# Mutating a minibinder against YodC

The target is the putative NAD(P)H nitroreductase YodC from Pseudomonadota.

Target sequence: MSAIAEVIKSRISANSYDTERSLTDAQVAELVNLATHAPSAFNLQNWKFLAVRSTEAKARLLPLAFGQQKVTDAAVTFIVCGTLNPHVTLPAALKPTLDAGIIDQSIYDMWVGAAQGMYQENAQLQRDEAIRSGSLAAMTLMLAAKGQGLVSTPMIGFDQSAVAKEFGLSDEEVPVMLITVGYPGAANWPQKPRKAVNDVLQFV

Starting binder sequence: EITIEILLELADMTVEEIMEKFDLDGEDSRDELYSIMRLASEIAREAADGEFDDDDDDSETAEKAVEVSQRLSERFEEMFSF

Co-folded model of the target and the binder:
């Protein structure tokens, strides 16, 4: 079994954290660096991460995360966001790919035009893309944490609008999920059982 | 409909009593549970911002709201984290 398969098959959602161990700024930044290697449509990279670490910031987040103690027990709680208006931001996001010669000007113009046609005046598709990109980055972050000997837990139990207001998110920044990350505590459940492959796979 | 009065009553109940009162282990229980949790979140945020007039009542109300949400989140962890 490959090292990547081992990480995928052994990652758990932590119930408890070692509250006596923290992460350095460099460790937090490296998790985000790895997370941003996730794919995104057009290479939009339409994500944003807030790293909630201070005692004060965790105390502000805890009630908005429905009192889930993991928010304070973890070394860091990420607010993972996707961002809206991908057709507005794509020219700048894609420019480095053009400048590197990976795509030419005609492909660049085609992708920018396609994004304009897809997303302009389509609020639902813009939100879908924000959630898709944020979720891909979130999964990449959790695998990266496992690969560094950490545990993590993704959370949907939070008041999205209250979190956005409390932490100064713009109207274009959609909180997708919270992710707690830290060193494992004493009593974590094993990975929950998975459905059989035949229950979720159909060849066509 | 979850009100502040109802939420404060829940603080004096066990999790099992709360589950029975709102049928939280049935179908469509997610919406009811989230209504409780969002109200608790609003109360806690308003208390932190100093939007209540009475300091002792505001503190106790926020404390009870947080306690209710914490107990329910522990019982229903699978609905709030994955």
């Amino acid at each position: 079994m490959s090292a990547i398969a081992e990480v995928i098959k052994s990652r758990i959602s932590a119930n408890s954290y070692d509250t006596e161990r923290s992460l350095t700024d460099a460790q937090v930044a490296e998790l985000v660096n790895l997370a941003t290697h996730a794919p995104s449509a057009f290479n939009l990279q339409n994500w944003k991460f807030l790293a909630v670490r201070s005692t004060e910031a965790k105390a502000r987040l805890l009630p908005l995360a429905f009192g889930q103690q993991k928010v304070t027990d973890a070394a860091v709680t990420f607010i993972v966001c996707g961002t809206l208006n991908p057709h507005v931001t794509l020219p700048a996001a894609l420019k480095p790919t053009l400048d590197a010669g990976i795509i030419d000007q005609s492909i660049y113009d085609m992708w920018v035009g396609a994004a304009q046609g897809m997303y302009q005046e389509n609020a639902q598709l813009q939100r879908d893309e924000a959630i898709r990109s944020g979720s891909l980055a979130a999964m990449t972050l959790m695998l990266a944490a496992k690969g560094q000997g950490l545990v993590s837990t993704p959370m949907i139990g939070f008041d999205q609008s209250a979190v956005a207001k409390e932490f100064g998110l713009s109207d274009e920044e959609v909180p997708v999920m919270l992710i707690t990350v830290g060193y494992p505590g004493a009593a974590n459940w094993p990975q929950k059982p998975r459905k059989a492959v035949n229950d979720v796979l159909q060849f066509v | 409909e979850i009100t502040i009065e109802i939420l404060l009553e829940l603080a004096d109940m066990t999790v099992e009593e709360i589950m029975e009162k709102f049928d939280l282990d049935g179908e469509d229980s997610r919406d009811e549970l989230y209504s409780i949790m969002r109200l608790a979140s609003e109360i806690a945020r308003e208390a932190a911002d100093g939007e209540f007039d009475d300091d002792d009542d505001d503190s106790e109300t926020a404390e009870k709201a947080v306690e209710v949400s914490q107990r329910l989140s522990e019982r229903f962890e699978e609905m709030f984290s994955f």

All structures and binding effects here are computed predictions, not measurements.

## 1. A44W and E77G

In the starting binder, A44 on helix 3 rests against target P63, and E77 on helix 4 forms a salt bridge with target K70. Predicted affinity increases, and this design becomes the parent sequence.

W44 spreads across target R60, P63, L64 and E166, while G77 gives up the bridge. Binder V66 and Q70 also gain contacts. The broad indole ring plausibly buries more surface, although the pair cannot reveal each mutation's share.

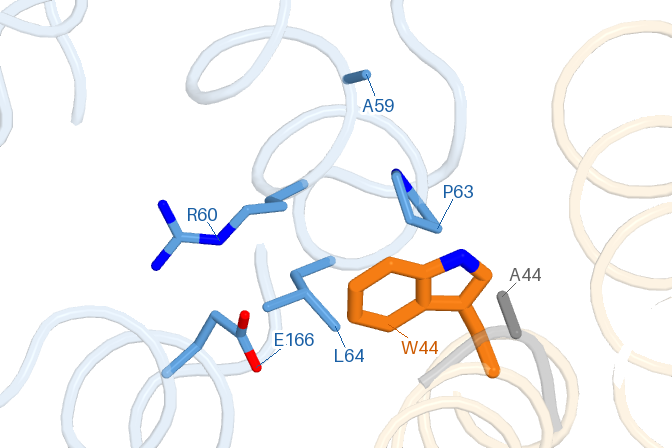
A44W near target R60, P63, L64 and E166, with the old side chain gray, the new one orange and target residues blue. In every panel, a dashed line is a polar contact in that particular model; the text follows the consensus of the predictions, so the two can differ.

## 2. L8A and F82Y

Binder L8 has no lasting target contact. The terminal F82 lies against target P154, I156 and M177, and its backbone hydrogen-bonds to S13 and P154. The pair is predicted to be severely damaging.

No reliable bound arrangement emerges, so contacts cannot explain the loss. Shortening L8 might loosen the binder's fold, but either mutation could be responsible.

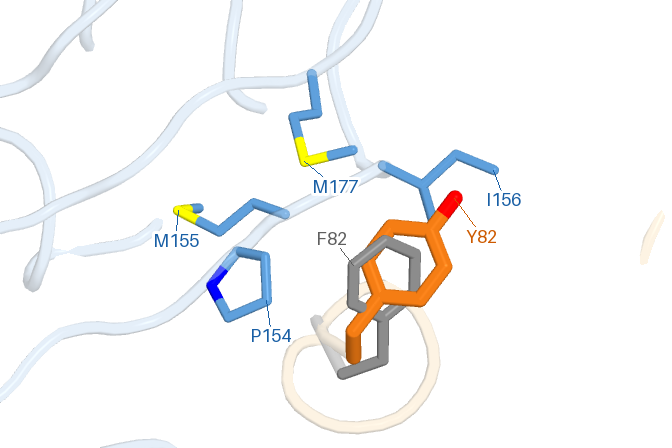
F82Y beside target P154, M155, I156 and M177.

## 3. D49K

Binder D49, on helix 3, only grazes target K165. With lysine here, predicted binding is weaker, and the parent sequence stays.

K49 hardly reaches target E166, so the opposite charges form no salt bridge. The contacts offer no clear reason for the decline.

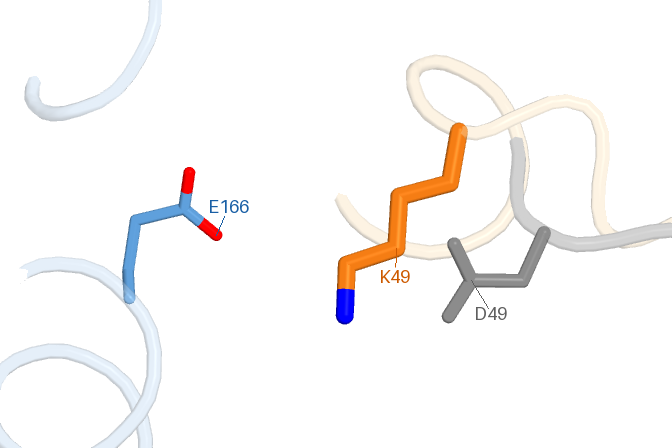
D49K near target E166, with the old binder superimposed on the new pose.

## 4. W44I, Q70F and S81Y

Binder W44 covers the target patch around P63, and Q70 touches target L62 and G67 and hydrogen-bonds to Q69. Binder S81 meets target M155 and hydrogen-bonds to K70. Predicted affinity decreases sharply.

The binder cannot be placed with confidence. Loss of the indole, loss of polar bonds and crowding at position 81 are all possible causes.

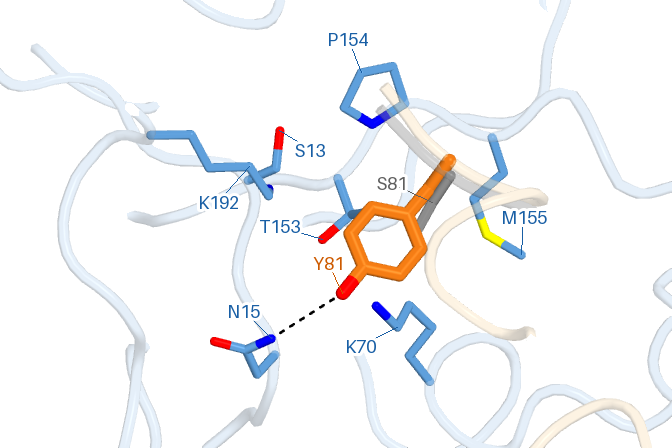
S81Y among target residues including K70, T153, P154 and M155.

## 5. S81T

Binder S81, with its bond to target K70 and contact with M155, now changes alone. The design is predicted to bind more tightly, and T81 is carried forward.

Threonine trades both interactions for contact with target T153. Its extra methyl group probably fills a small space, which seems worth more than serine's hydrogen bond.

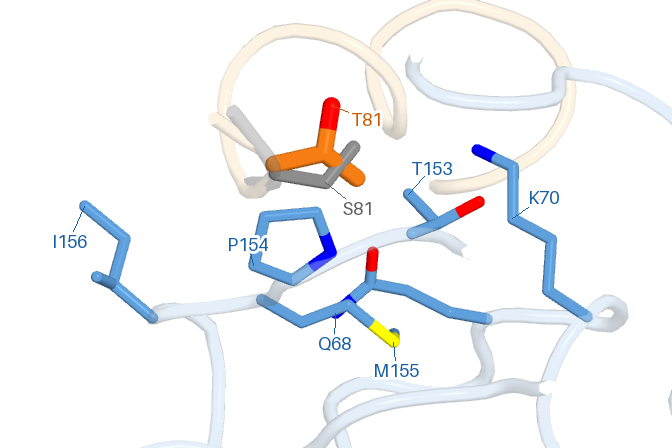
S81T with target K70, T153, M155 and their neighbors.

## 6. R38E, E42R and F82Y

Binder R38 leans on target F66, E42 skims target D159, and F82 lies against target P154 and I156. The combination is predicted to be advantageous, and all three mutations join the parent sequence.

E38 still meets F66, while R42 has no stable partner. Y82 keeps the backbone hydrogen bonds and adds target M155. Better packing or the rearranged charges could explain the gain. Since tyrosine is accommodated here, L8A becomes the likelier culprit in design 2.

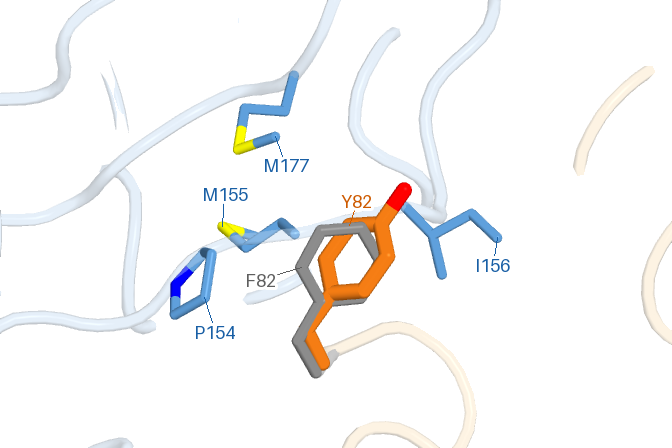
F82Y alongside target P154, M155, I156 and M177.

## 7. S41A, R45F and E78Q

Binder S41 touches target L64 and hydrogen-bonds to D159. Binder R45 and E78 form salt bridges with target E166 and K70, respectively. This design is predicted to bind more weakly.

A41 contacts target F66 instead, F45 preserves much of arginine's packing, and Q78 retains only target W189. Removing several polar interactions together probably outweighs the packing that remains.

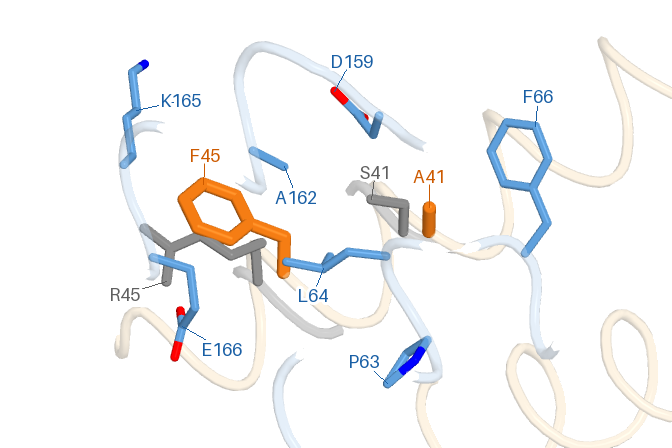
R45F and S41A near target L64, F66, D159 and E166.

## 8. R45L

Binder R45 runs along target L64, A162 and K165 while pairing with E166. Predicted binding is far weaker with leucine.

L45 makes only glancing contacts, and binder S41 loses its hold on target L64 and D159. This single mutation suggests that the site needs arginine's combination of reach and positive charge, neither of which leucine supplies.

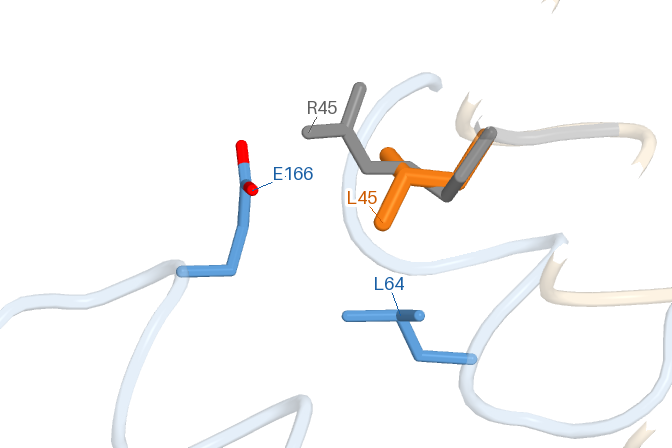
R45L near target L64 and E166, with the old binder overlaid on the new pose.

## 9. S73G and E78Q

Binder S73 sits against target G67. Binder E78 bridges to target K70, hydrogen-bonds to N15 and touches W189. Together, the mutations are predicted to be damaging.

Q78 keeps N15 and W189, but its neutral amide cannot form the salt bridge. G73 makes little contact. The missing charge is a plausible cause, as is glycine's tendency to destabilize helices.

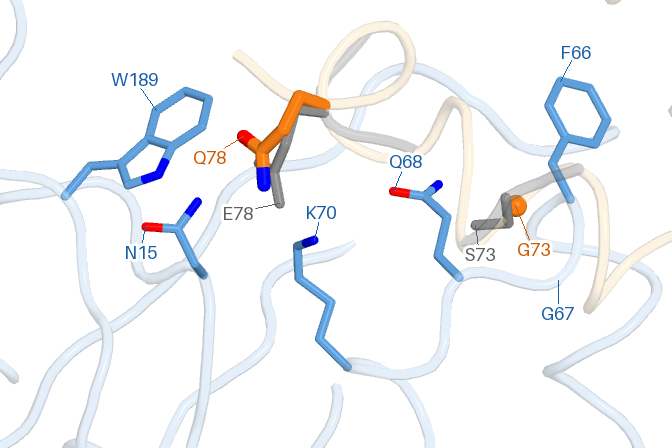
E78Q and S73G with target N15, G67, K70 and W189.

## 10. E38A, R45H and E78A

Binder E38 contacts target F66, while R45 and E78 supply the bridges to target E166 and K70. Predicted affinity decreases greatly.

There is no trustworthy complex to inspect. Alanine is uncharged and histidine mostly so, making the loss of salt bridges on both helices a reasonable explanation.

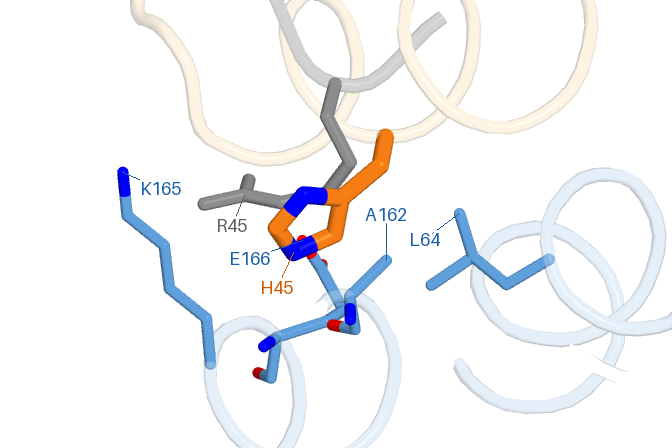
R45H near target L64, A162, K165 and E166, with the variant superimposed on the parent's pose.

## 11. E38S, Q70R and T81V

Binder E38 touches target F66, Q70 meets target L62 and G67, and T81 rests on target T153. The mutations are predicted to be tolerated, with essentially no change, so the parent sequence is retained.

S38 makes only faint contact, R70 adds a hydrogen bond to target Q69, and V81 keeps T153. Valine resembles threonine in shape, suggesting that the hydroxyl at 81 is dispensable, although gains and losses may cancel.

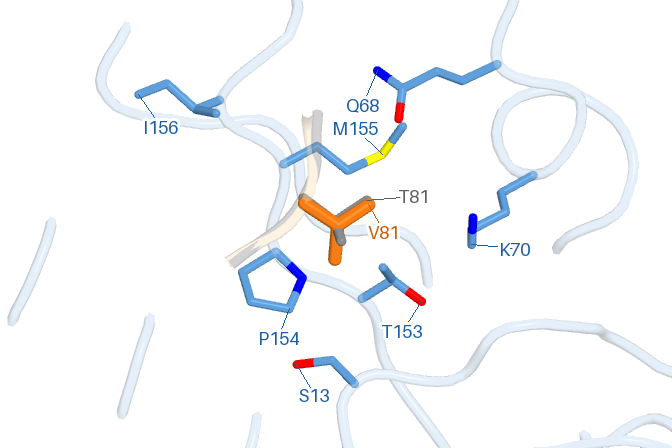
T81V amid target residues including T153, P154 and M155.

## 12. R30Y and M37L

On helix 3, binder R30 brushes target I156 and M37 presses against target F66. The design is predicted to bind much more weakly.

Y30 finds no consistent partner. L37 still meets F66, but binder E38 loses that contact and S41 loses its bond to target D159. Branched leucine may seat the helix differently from flexible methionine, though R30Y could also contribute.

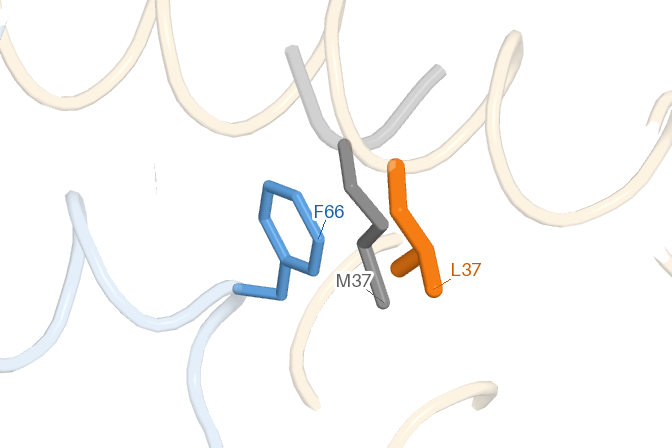
M37L beside target F66.

## 13. G77S, F80L and Y82Q

Binder G77 is just within reach of target Q68. Binder F80 contacts target F66, Q68 and G157, Y82 covers target P154 through I156, and both make backbone hydrogen bonds. The mutations are predicted to be highly damaging.

The binder's placement becomes uncertain. Removing both aromatic rings may take away the packing that aligns the tail's backbone with the target.

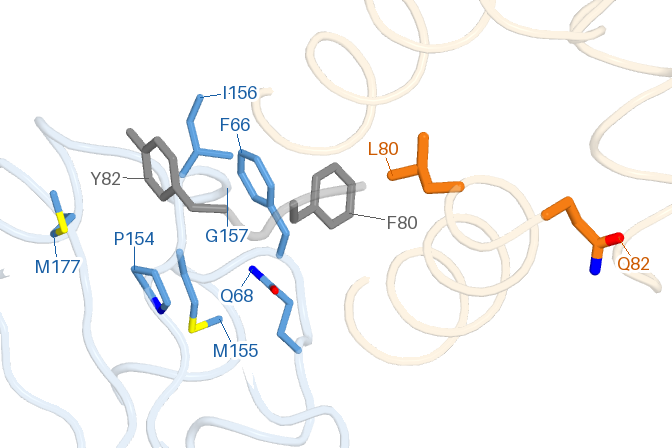
F80L and Y82Q near target F66, P154, I156 and G157, with the variant overlaid on the parent's pose.

## 14. W44A

Binder W44, spanning target R60, P63, L64 and E166, returns to its original alanine. Predicted affinity decreases, so tryptophan stays.

A44 reaches only P63. This reversal isolates position 44 and supports the idea that the large ring contributes to the gain in design 1.

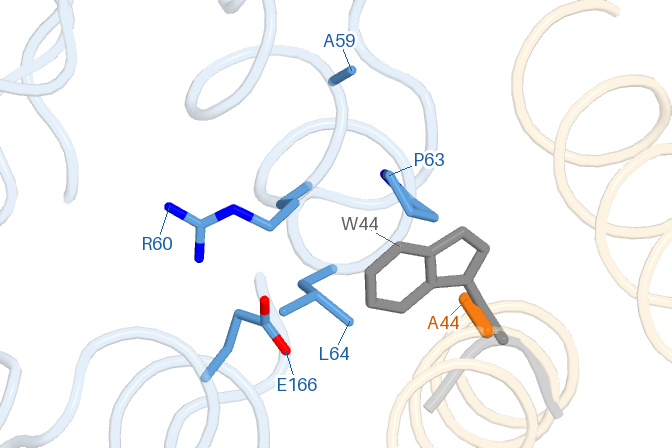
W44A facing target A59, R60, P63, L64 and E166.

## 15. S41G, D49K and D54E

Binder S41 contacts target L64 and hydrogen-bonds to D159, D49 grazes target K165, and loop residue D54 has no regular partner. Predicted binding is stronger, making this the parent sequence.

G41 makes little contact and E54 has no lasting partner, but K49 now forms a salt bridge with target E166. Binder Y34 gains target G157, while W44 leaves target R60 and E166. Removing the side chain at 41 may let helix 3 resettle, which could explain why K49 finds a bridge here that it misses in design 3.

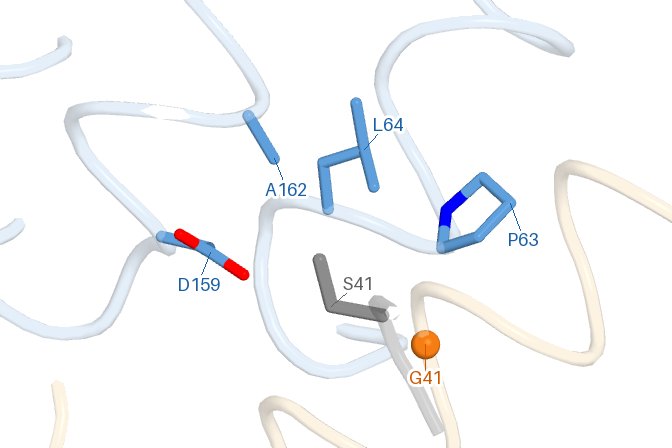
S41G near target P63, L64, D159 and A162.

## 16. W44A, S59P and S73G

Binder W44 now lies against target L62, P63 and G67. Binder S73 hydrogen-bonds to the backbone of target F66 and G67, whereas S59 makes no persistent contact. Predicted binding is much weaker, and the mutations are dropped.

A44 and G73 keep only marginal contacts, and binder Y34 and F80 also lose packing. Two footholds disappear, and proline may additionally distort helix 4.

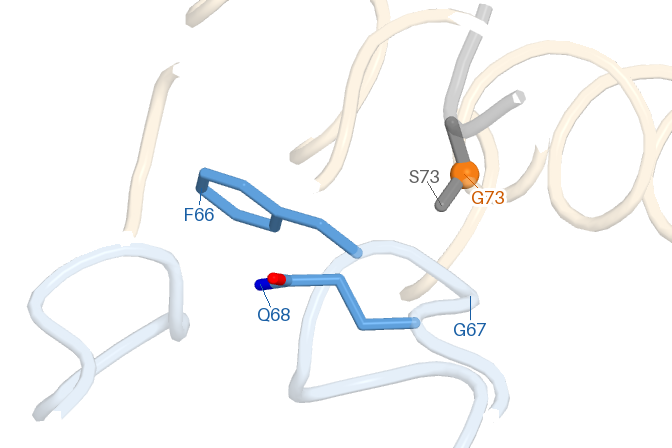
S73G beside target F66, G67 and Q68.

## What YodC wants from a binder

Design 15 is the best overall and is predicted to bind far more tightly than the start. It carries R38E, S41G, E42R, A44W, D49K, D54E, E77G, S81T and F82Y.

Final binder sequence: EITIEILLELADMTVEEIMEKFDLDGEDSRDELYSIMELAGRIWREAAKGEFDEDDDDSETAEKAVEVSQRLSERFGEMFTY

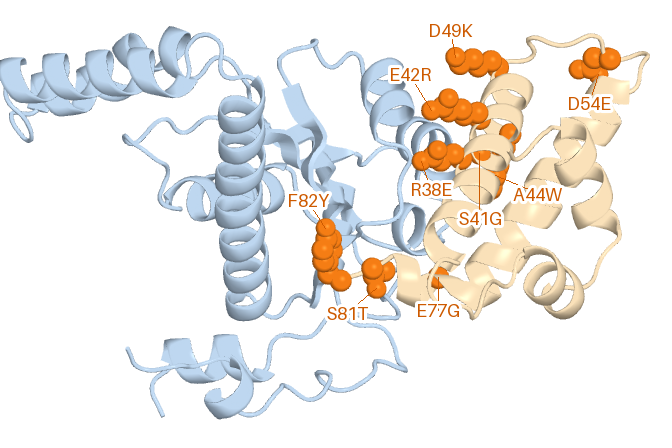
The final complex, with the target pale blue, the binder pale orange and side chains that differ from the start as orange spheres.

On binder helix 3, the predictions favor tryptophan at 44 over target P63 and arginine at 45 reaching target E166, both supported by single mutations. Binder Y34 and M37 lie against target F66. In the final complex, binder R42 pairs with target D159, and K49 with target E166, though that lysine is favored only alongside G41 and E54.

On helix 4, they favor serine at 73 to bond with the target backbone and glutamate at 78 to pair with target K70. The tail fares best with a small branched residue at 81 between aromatic residues at 80 and 82, whose backbones bond to the target stretch from P154 to G157.

The predictions argue against shrinking binder W44 or replacing R45 with an uncharged residue. Less certainly, because these mutations come in groups, they also disfavor neutralizing E78, removing the tail's rings, putting glycine at 73, and disturbing L8, R30 or M37.